# Nanobody swaps against a Pleosporales kinesin light chain

Target, kinesin light chain from Pleosporales (possibly a single domain): MRALIWKCAITLFSDGRWKEAEDLFEQELQTRKRVLGDEHPHTLSSIGNLASTYGNQGRWKEAEELEVQVMEARKRVLGNEHPHTLTSIDNLA

Starting nanobody (numbered sequentially along the chain): QVQLVESGGGSVQAGGSLRLSCAASGSEIRHMRVGWYRQAPGKQRELVAAILISGSTFYADFVKGRFTISRDNAKNTVYLQMNSLKPEDTAVYYCKARPYRAGPDFRNDPYWGQGTQVTVSS

Co-folded model of the target and the binder:
Amino acid sequence: MRALIWKCAITLFSDGRWKEAEDLFEQELQTRKRVLGDEHPHTLSSIGNLASTYGNQGRWKEAEELEVQVMEARKRVLGNEHPHTLTSIDNLA
Amino acid sequence: QVQLVESGGGSVQAGGSLRLSCAASGSEIRHMRVGWYRQAPGKQRELVAAILISGSTFYADFVKGRFTISRDNAKNTVYLQMNSLKPEDTAVYYCKARPYRAGPDFRNDPYWGQGTQVTVSS
Repeated sequence: MRALIWKCAITLFSDGRWKEAEDLFEQELQTRKRVLGDEHPHTLSSIGNLASTYGNQGRWKEAEELEVQVMEARKRVLGNEHPHTLTSIDNLA
Repeated sequence: QVQLVESGGGSVQAGGSLRLSCAASGSEIRHMRVGWYRQAPGKQRELVAAILISGSTFYADFVKGRFTISRDNAKNTVYLQMNSLKPEDTAVYYCKARPYRAGPDFRNDPYWGQGTQVTVSS
């Protein structure tokens, strides 16, 4: 179930259907928050996916606000040296 | 297509100031994330400061309030004001600019300038 929704969202994203991908990533985010919790690594990745859809729609301030939130949460949850934390920093800087 | 030209480097005594400039052409700097990096001989290149598309800024811990990154969209230029310089700040300083990255499977190679030397003597 989760893998299918994610795969559909990635397909829509790859096809440039940003608003439709946004809707599916939002559903994924809501499910992961409920099942895994707000700061679970997979929940944070879902926020990152949503940020990417905003960025491709030209909503750069909204995308960057989410990306900063993810970076800060990853520092707290995973640590400053974790590969996902480092990726967040590199993408922002 | 995008070109970055750094300037403002030079030699200065400890405690002095320099202002580095990164002038962009081929694209509007306000639509890019811009960072200053530095590399001393025998060391890895490290982030100094960054300014996001939104205008938010980040600084490396070693900066400790001594440097300020800023952007002038009308001149298509990003600046690094460096105050209270120390010999440890001696390095080649590079400007990096990156368009917003699109999606997990797309890569967006950054643009780099040629670098400008900063030398701080005791």

All structures and changes in binding described here were computed, not measured.

## 1. Ser54Ala/Gly103Ser/Asp105Gly

With Ser54Ala/Gly103Ser/Asp105Gly, the binder was predicted to bind about as before, and the starting design remained the current lead. In CDR2, Ala54 gave up serine's side-chain hydrogen bond to target Glu64, kept the backbone one, and packed against target Trp60 and Lys61. The new packing may have offset the loss. In CDR3, position 103 only grazed the target and position 105 had no steady contact, before or after.

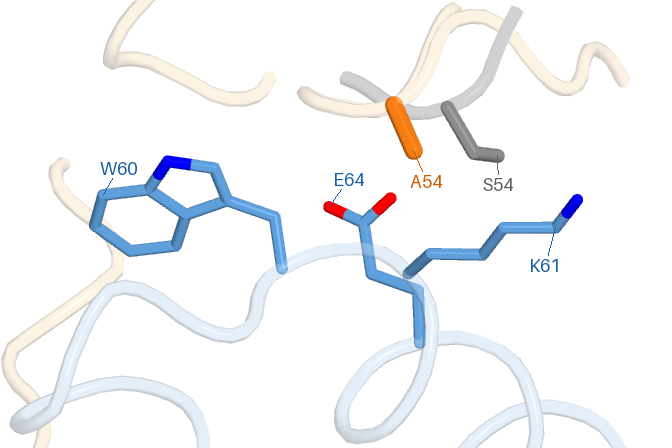
Ser54Ala beside target Trp60, Lys61 and Glu64, with the old side chain gray, the new one orange and target residues blue. Dashes in these pictures mark polar contacts in a single prediction; the description keeps to bonds found in a majority of the models.

## 2. Ile53Leu/Gly103Ala

The binder with Ile53Leu/Gly103Ala was expected to bind less avidly than the current lead. Ile53 in CDR2 had packed on target Trp60 and hydrogen-bonded through its backbone to target Glu64, whereas Gly103 was peripheral. The mutant could not be placed reliably, so its new contacts were unknown.

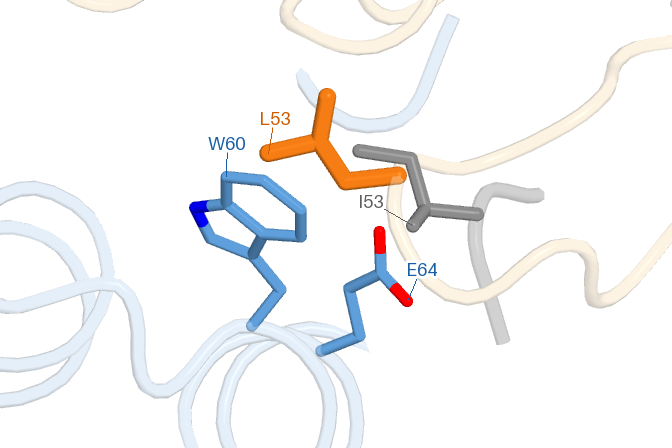
Ile53Leu with target Trp60 and Glu64.

## 3. Ser54Arg/Tyr100Pro/Ala102Gly

The Ser54Arg/Tyr100Pro/Ala102Gly mutant showed reduced predicted binding and no dependable pose. Tyr100 in CDR3 had packed against target Gly55, Trp60, Ala63 and Glu67, with hydrogen bonds to Glu67 and the Ala51 backbone. Proline could supply neither its aromatic face nor its hydroxyl. Binder Ser54's hydroxyl bond to target Glu64 was also removed, while Ala102 had made only glancing contact. No single swap could be blamed.

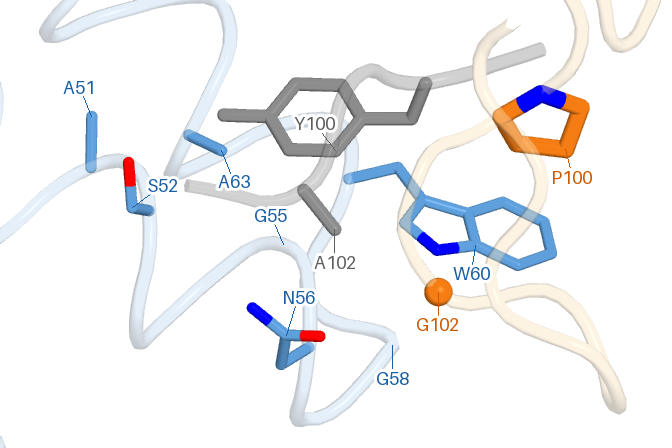
Tyr100Pro and Ala102Gly near target Ala51, Gly55, Asn56, Trp60 and Ala63.

## 4. Ile53Leu

Once Ile53Leu was introduced alone, the modelled interaction weakened and the pose became uncertain. This swap could therefore have accounted for the loss in mutant 2. Leucine is as hydrophobic as isoleucine but branches farther from the backbone, suggesting that shape mattered for packing on target Trp60 or holding the loop against target Glu64.

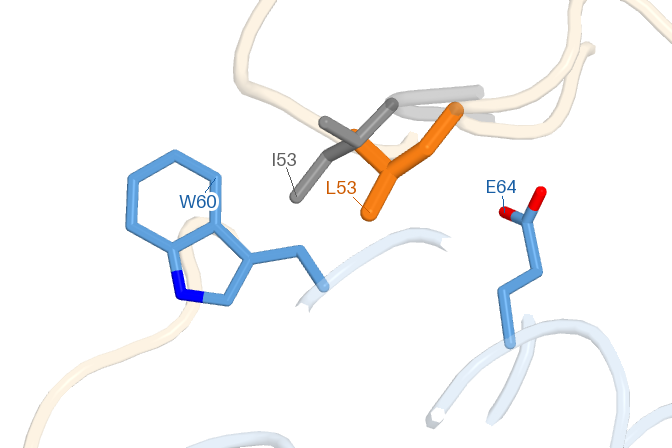
Ile53Leu beside target Trp60 and Glu64.

## 5. Asp105Tyr

The predicted interface after Asp105Tyr was about as stable as before, and the swap was not retained. Asp105 had no steady partner, whereas the tyrosine reached target Ile10. Binder Lys96 also gained packing on target Ala93. These additions apparently contributed little.

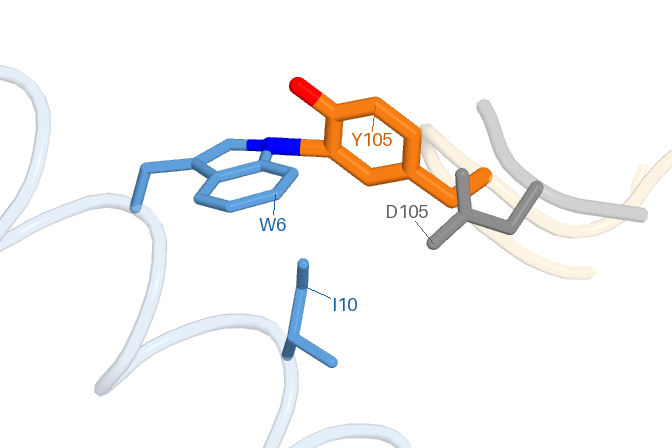
Asp105Tyr near target Trp6 and Ile10.

## 6. Phe58Ala/Gly103Pro/Phe106Asp

The Phe58Ala/Gly103Pro/Phe106Asp mutant, set against the current lead, was a weaker predicted binder with no well-defined placement. Of the replaced residues, only Phe106 in CDR3 had made steady contact, packing on target Phe13. A carboxylate would suit that aromatic surface poorly, although proline's backbone constraint or the lost bulk at CDR2 position 58 might also have contributed.

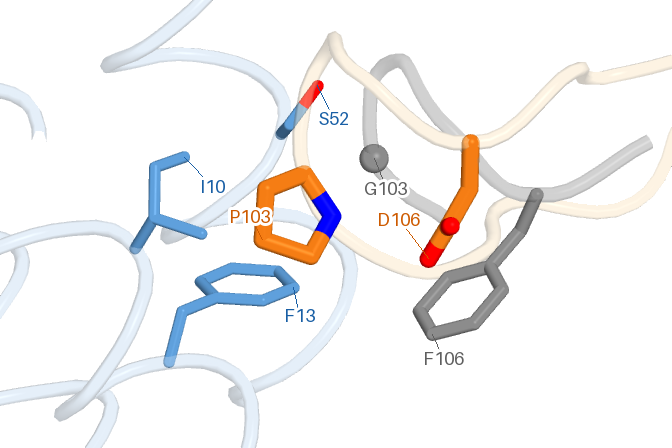
Gly103Pro and Phe106Asp near target Ile10, Phe13 and Ser52.

## 7. Pro99Asp/Tyr100Phe

With Pro99Asp/Tyr100Phe, the binder was predicted to bind less avidly, and no convincing complex emerged. Phenylalanine kept the ring but lacked the hydroxyl available to Tyr100 for hydrogen bonding near target Ala51 and Glu67. Pro99 had no steady target contact but may have shaped CDR3. The two effects could not be separated.

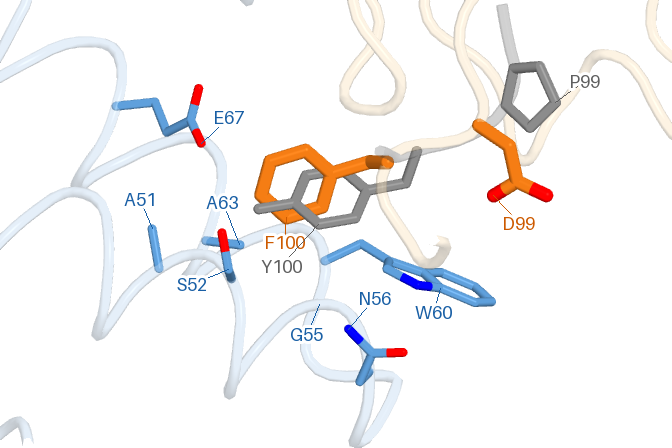
Tyr100Phe and Pro99Asp near target Ala51, Gly55, Trp60 and Glu67.

## 8. Arg33Tyr/Ile53Leu/Gly103Ala

The binder with Arg33Tyr/Ile53Leu/Gly103Ala was expected to bind less avidly than the current lead. Arg33 in CDR1 had formed salt bridges with target Glu64 and Glu67, hydrogen-bonded to the Asn91 backbone and packed on Leu92. Neutral tyrosine could not reproduce the charge pairing. However, the pose was unresolved and Ile53Leu was unfavorable by itself, leaving tyrosine's share unclear.

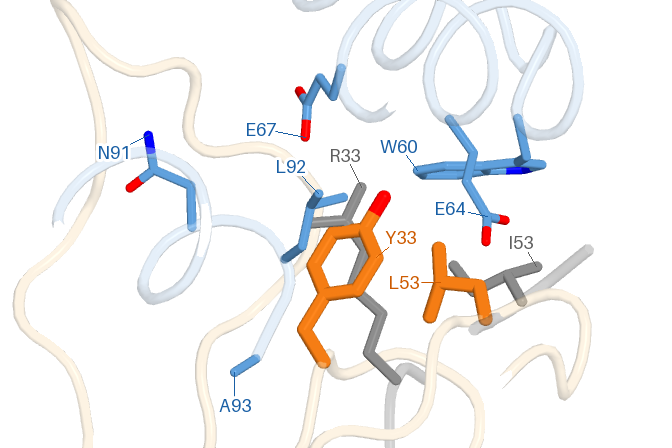
Arg33Tyr and Ile53Leu with target Trp60, Glu64, Glu67, Asn91 and Leu92.

## 9. Tyr100Asn

The Tyr100Asn mutant showed reduced computed binding, and its position on the target was uncertain. Asparagine can form hydrogen bonds, but it is shorter than tyrosine and has no ring to lay against target Gly55 and Trp60. A small polar group was apparently no substitute for that packing.

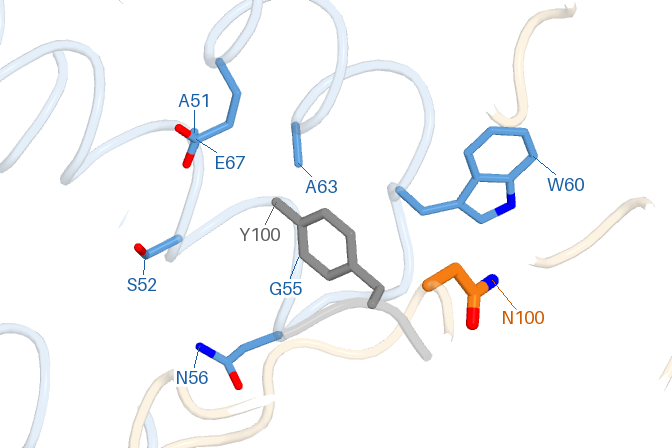
Tyr100Asn near target Ala51, Gly55, Trp60 and Glu67.

## 10. Gly103Ser

Once Gly103Ser was introduced alone, the modelled interaction persisted essentially unaltered, and the current lead stood. Glycine had brushed target Phe13, Ser52 and Asn56, while serine brushed only Ser52. Binder Lys96 again picked up packing on target Ala93. As in mutant 1, this peripheral position appeared to tolerate a small side chain.

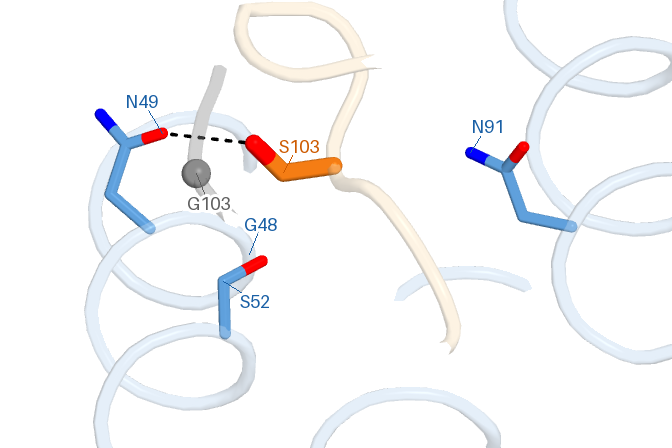
Gly103Ser near target Gly48, Asn49, Ser52 and Asn91, with the old binder laid onto the new pose.

## 11. Ile53Arg

The predicted interface after Ile53Arg was less stable, with no trustworthy pose. A long, charged side chain replaced the compact one on target Trp60, and the nearby target Glu64 evidently offered no adequate compensation. Together with the leucine result, this suggested a preference for isoleucine's particular shape.

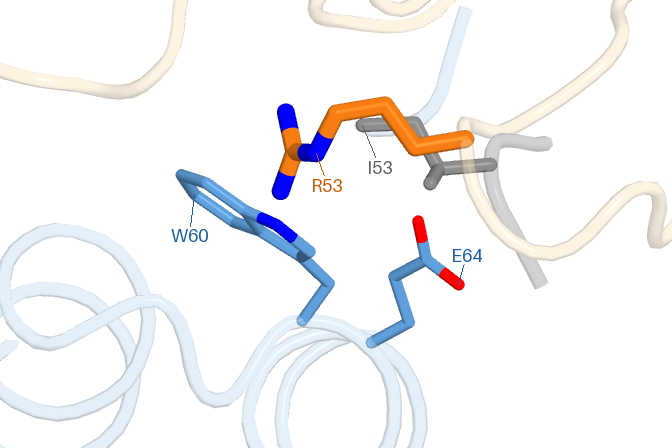
Ile53Arg beside target Trp60 and Glu64.

## 12. Arg33Asn

The Arg33Asn mutant, set against the current lead, was a weaker predicted binder and could not be positioned with confidence. Asparagine lacked both the charge and the reach with which arginine had engaged target Glu64 and Glu67. This single swap suggested that polarity alone was insufficient beside the acidic pair.

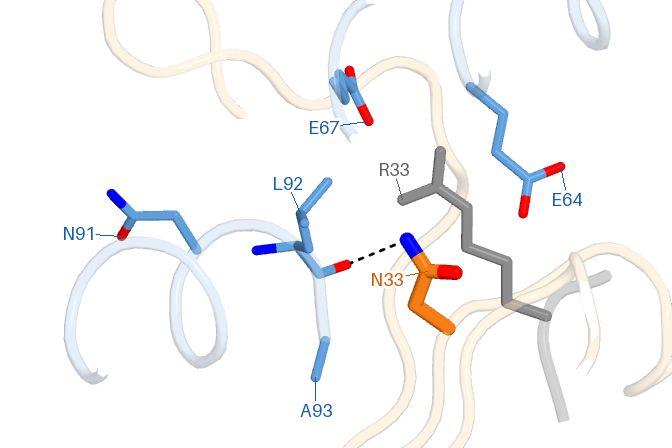
Arg33Asn with target Glu64, Glu67, Asn91, Leu92 and Ala93.

## 13. Ser56Leu/Gly103Ala/Asp105Tyr

With Ser56Leu/Gly103Ala/Asp105Tyr, the binder was predicted to bind more avidly, and this mutant became the current lead. Ser56 in CDR2 had no steady contact, but leucine packed against Glu64, Glu65 and Val68 on a target helix. Ala103 only skimmed target Asn56, and Tyr105 only skimmed target Ile10.

Other contacts shifted too. Binder Leu47 moved from target Ala93 to Ile89, and binder Arg33 and Ser54 gained packing on target Glu64 and Trp60, respectively. Binder Ala50 lost its contact with target Ala93, as did Tyr100 with target Ala63. Leucine's added nonpolar surface was a plausible source of the gain, but that swap was never tested alone.

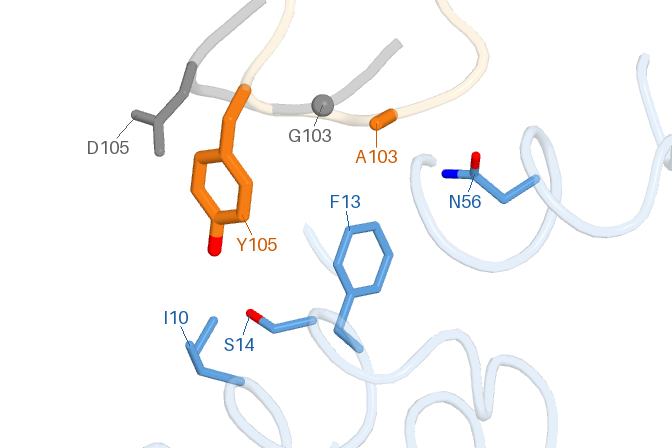
Gly103Ala and Asp105Tyr near target Ile10, Phe13, Ser14 and Asn56, with the old binder laid onto the new pose.

## 14. Phe58Leu

The binder with Phe58Leu was expected to bind more avidly than the current lead, and replaced it. By this stage, binder Phe58 packed on target Met71 and Leu92. Leucine kept Leu92 and exchanged Met71 for Val68. Binder Leu47 left target Ile89 and, along with Ala50, regained contact with target Ala93. The smaller hydrophobic side chain may have let this face of the nanobody settle more closely.

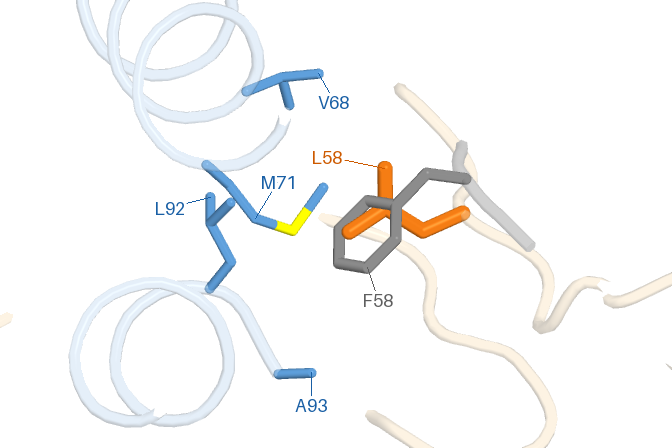
Phe58Leu among target Val68, Met71, Leu92 and Ala93.

## 15. Tyr100Phe/Phe106Tyr

The Tyr100Phe/Phe106Tyr mutant showed improved predicted binding and became the current lead. In the preceding lead, Tyr100 packed on target Gly55 and Trp60 without its original hydrogen bonds, and Phe100 preserved that packing. Binder position 106 had no steady contact with either side chain, so the contacts did not explain the gain. The hydroxyl at position 100 appeared dispensable here, and the contrasting result of mutant 7 might have reflected Pro99Asp or the earlier background.

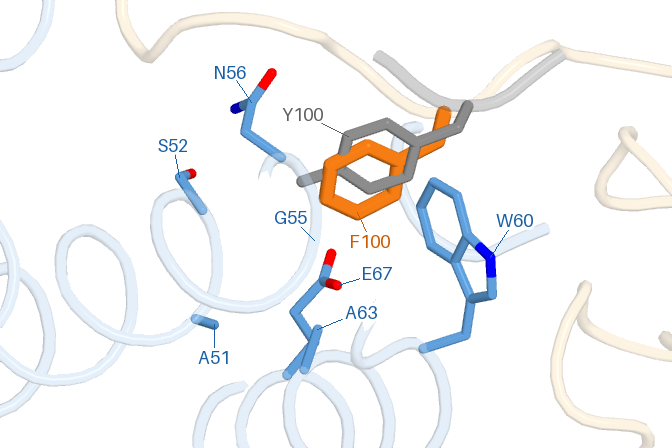
Tyr100Phe near target Ala51, Gly55, Trp60 and Glu67.

## 16. Arg33Asn

Once Arg33Asn was introduced into the current lead, the modelled interaction weakened sharply and no credible pose remained. Arg33 had still paired with target Glu64 and Glu67, bonded to the Asn91 backbone and packed on Glu64 and Leu92. The hydrophobic contacts acquired since mutant 12 apparently could not replace this network.

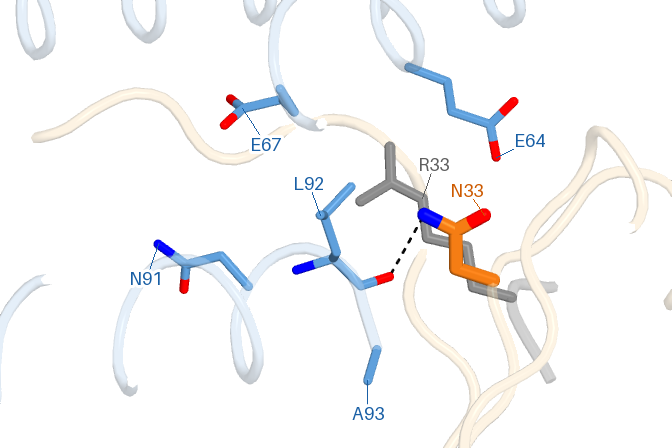
Arg33Asn beside target Glu64, Glu67, Asn91 and Leu92.

## 17. Phe100Leu/Ala103Tyr

The predicted interface after Phe100Leu/Ala103Tyr was less stable, and the current lead was kept. Leu100 still packed on target Trp60 but lost Gly55, while Tyr103 exchanged alanine's faint contact with target Asn56 for packing on Phe13. A flat ring may cover the helix surface at glycine better than leucine does, although the added bulk at position 103 could also have been responsible.

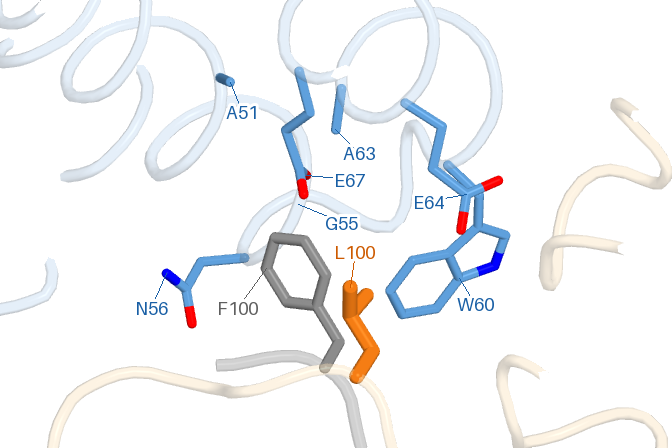
Phe100Leu near target Gly55, Asn56, Trp60 and Glu67.

## Final design and target preferences

The best design was mutant 15, carrying Ser56Leu/Phe58Leu/Tyr100Phe/Gly103Ala/Asp105Tyr/Phe106Tyr. Its predicted binding was far better than that of the starting design, although confidence in the modelled interface was only moderate.

Final sequence: QVQLVESGGGSVQAGGSLRLSCAASGSEIRHMRVGWYRQAPGKQRELVAAILISGLTLYADFVKGRFTISRDNAKNTVYLQMNSLKPEDTAVYYCKARPFRAAPYYRNDPYWGQGTQVTVSS

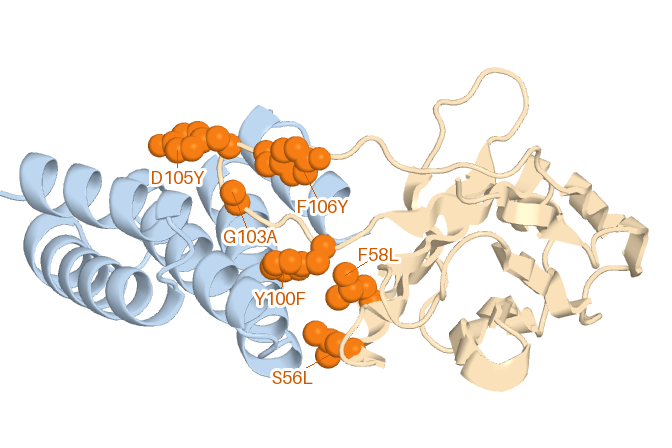
The final complex, with the target pale blue, the binder pale orange and side chains that differ from the start as orange spheres.

The predictions favored a long, positively charged side chain, Arg33, facing target Glu64 and Glu67. Binder Lys96, Arg98 and Arg107 also paired with target Asp90, while framework Tyr37 and Leu47 met target Ala93, though none of these positions was varied.

Around target Trp60, the predictions favored isoleucine at binder position 53 and an aromatic ring at position 100 that also covered target Gly55. Binder Ser54 hydrogen-bonded to target Glu64, but alanine was tolerated in one combination. Leucine suited binder position 58, against target Val68 and Leu92, and probably position 56, against Val68. Binder positions 103 and 105 were peripheral and accepted some variation.

The swaps to avoid, on these predictions, were those removing the charge at position 33, replacing Ile53 even with the closely related leucine, or taking the ring from position 100.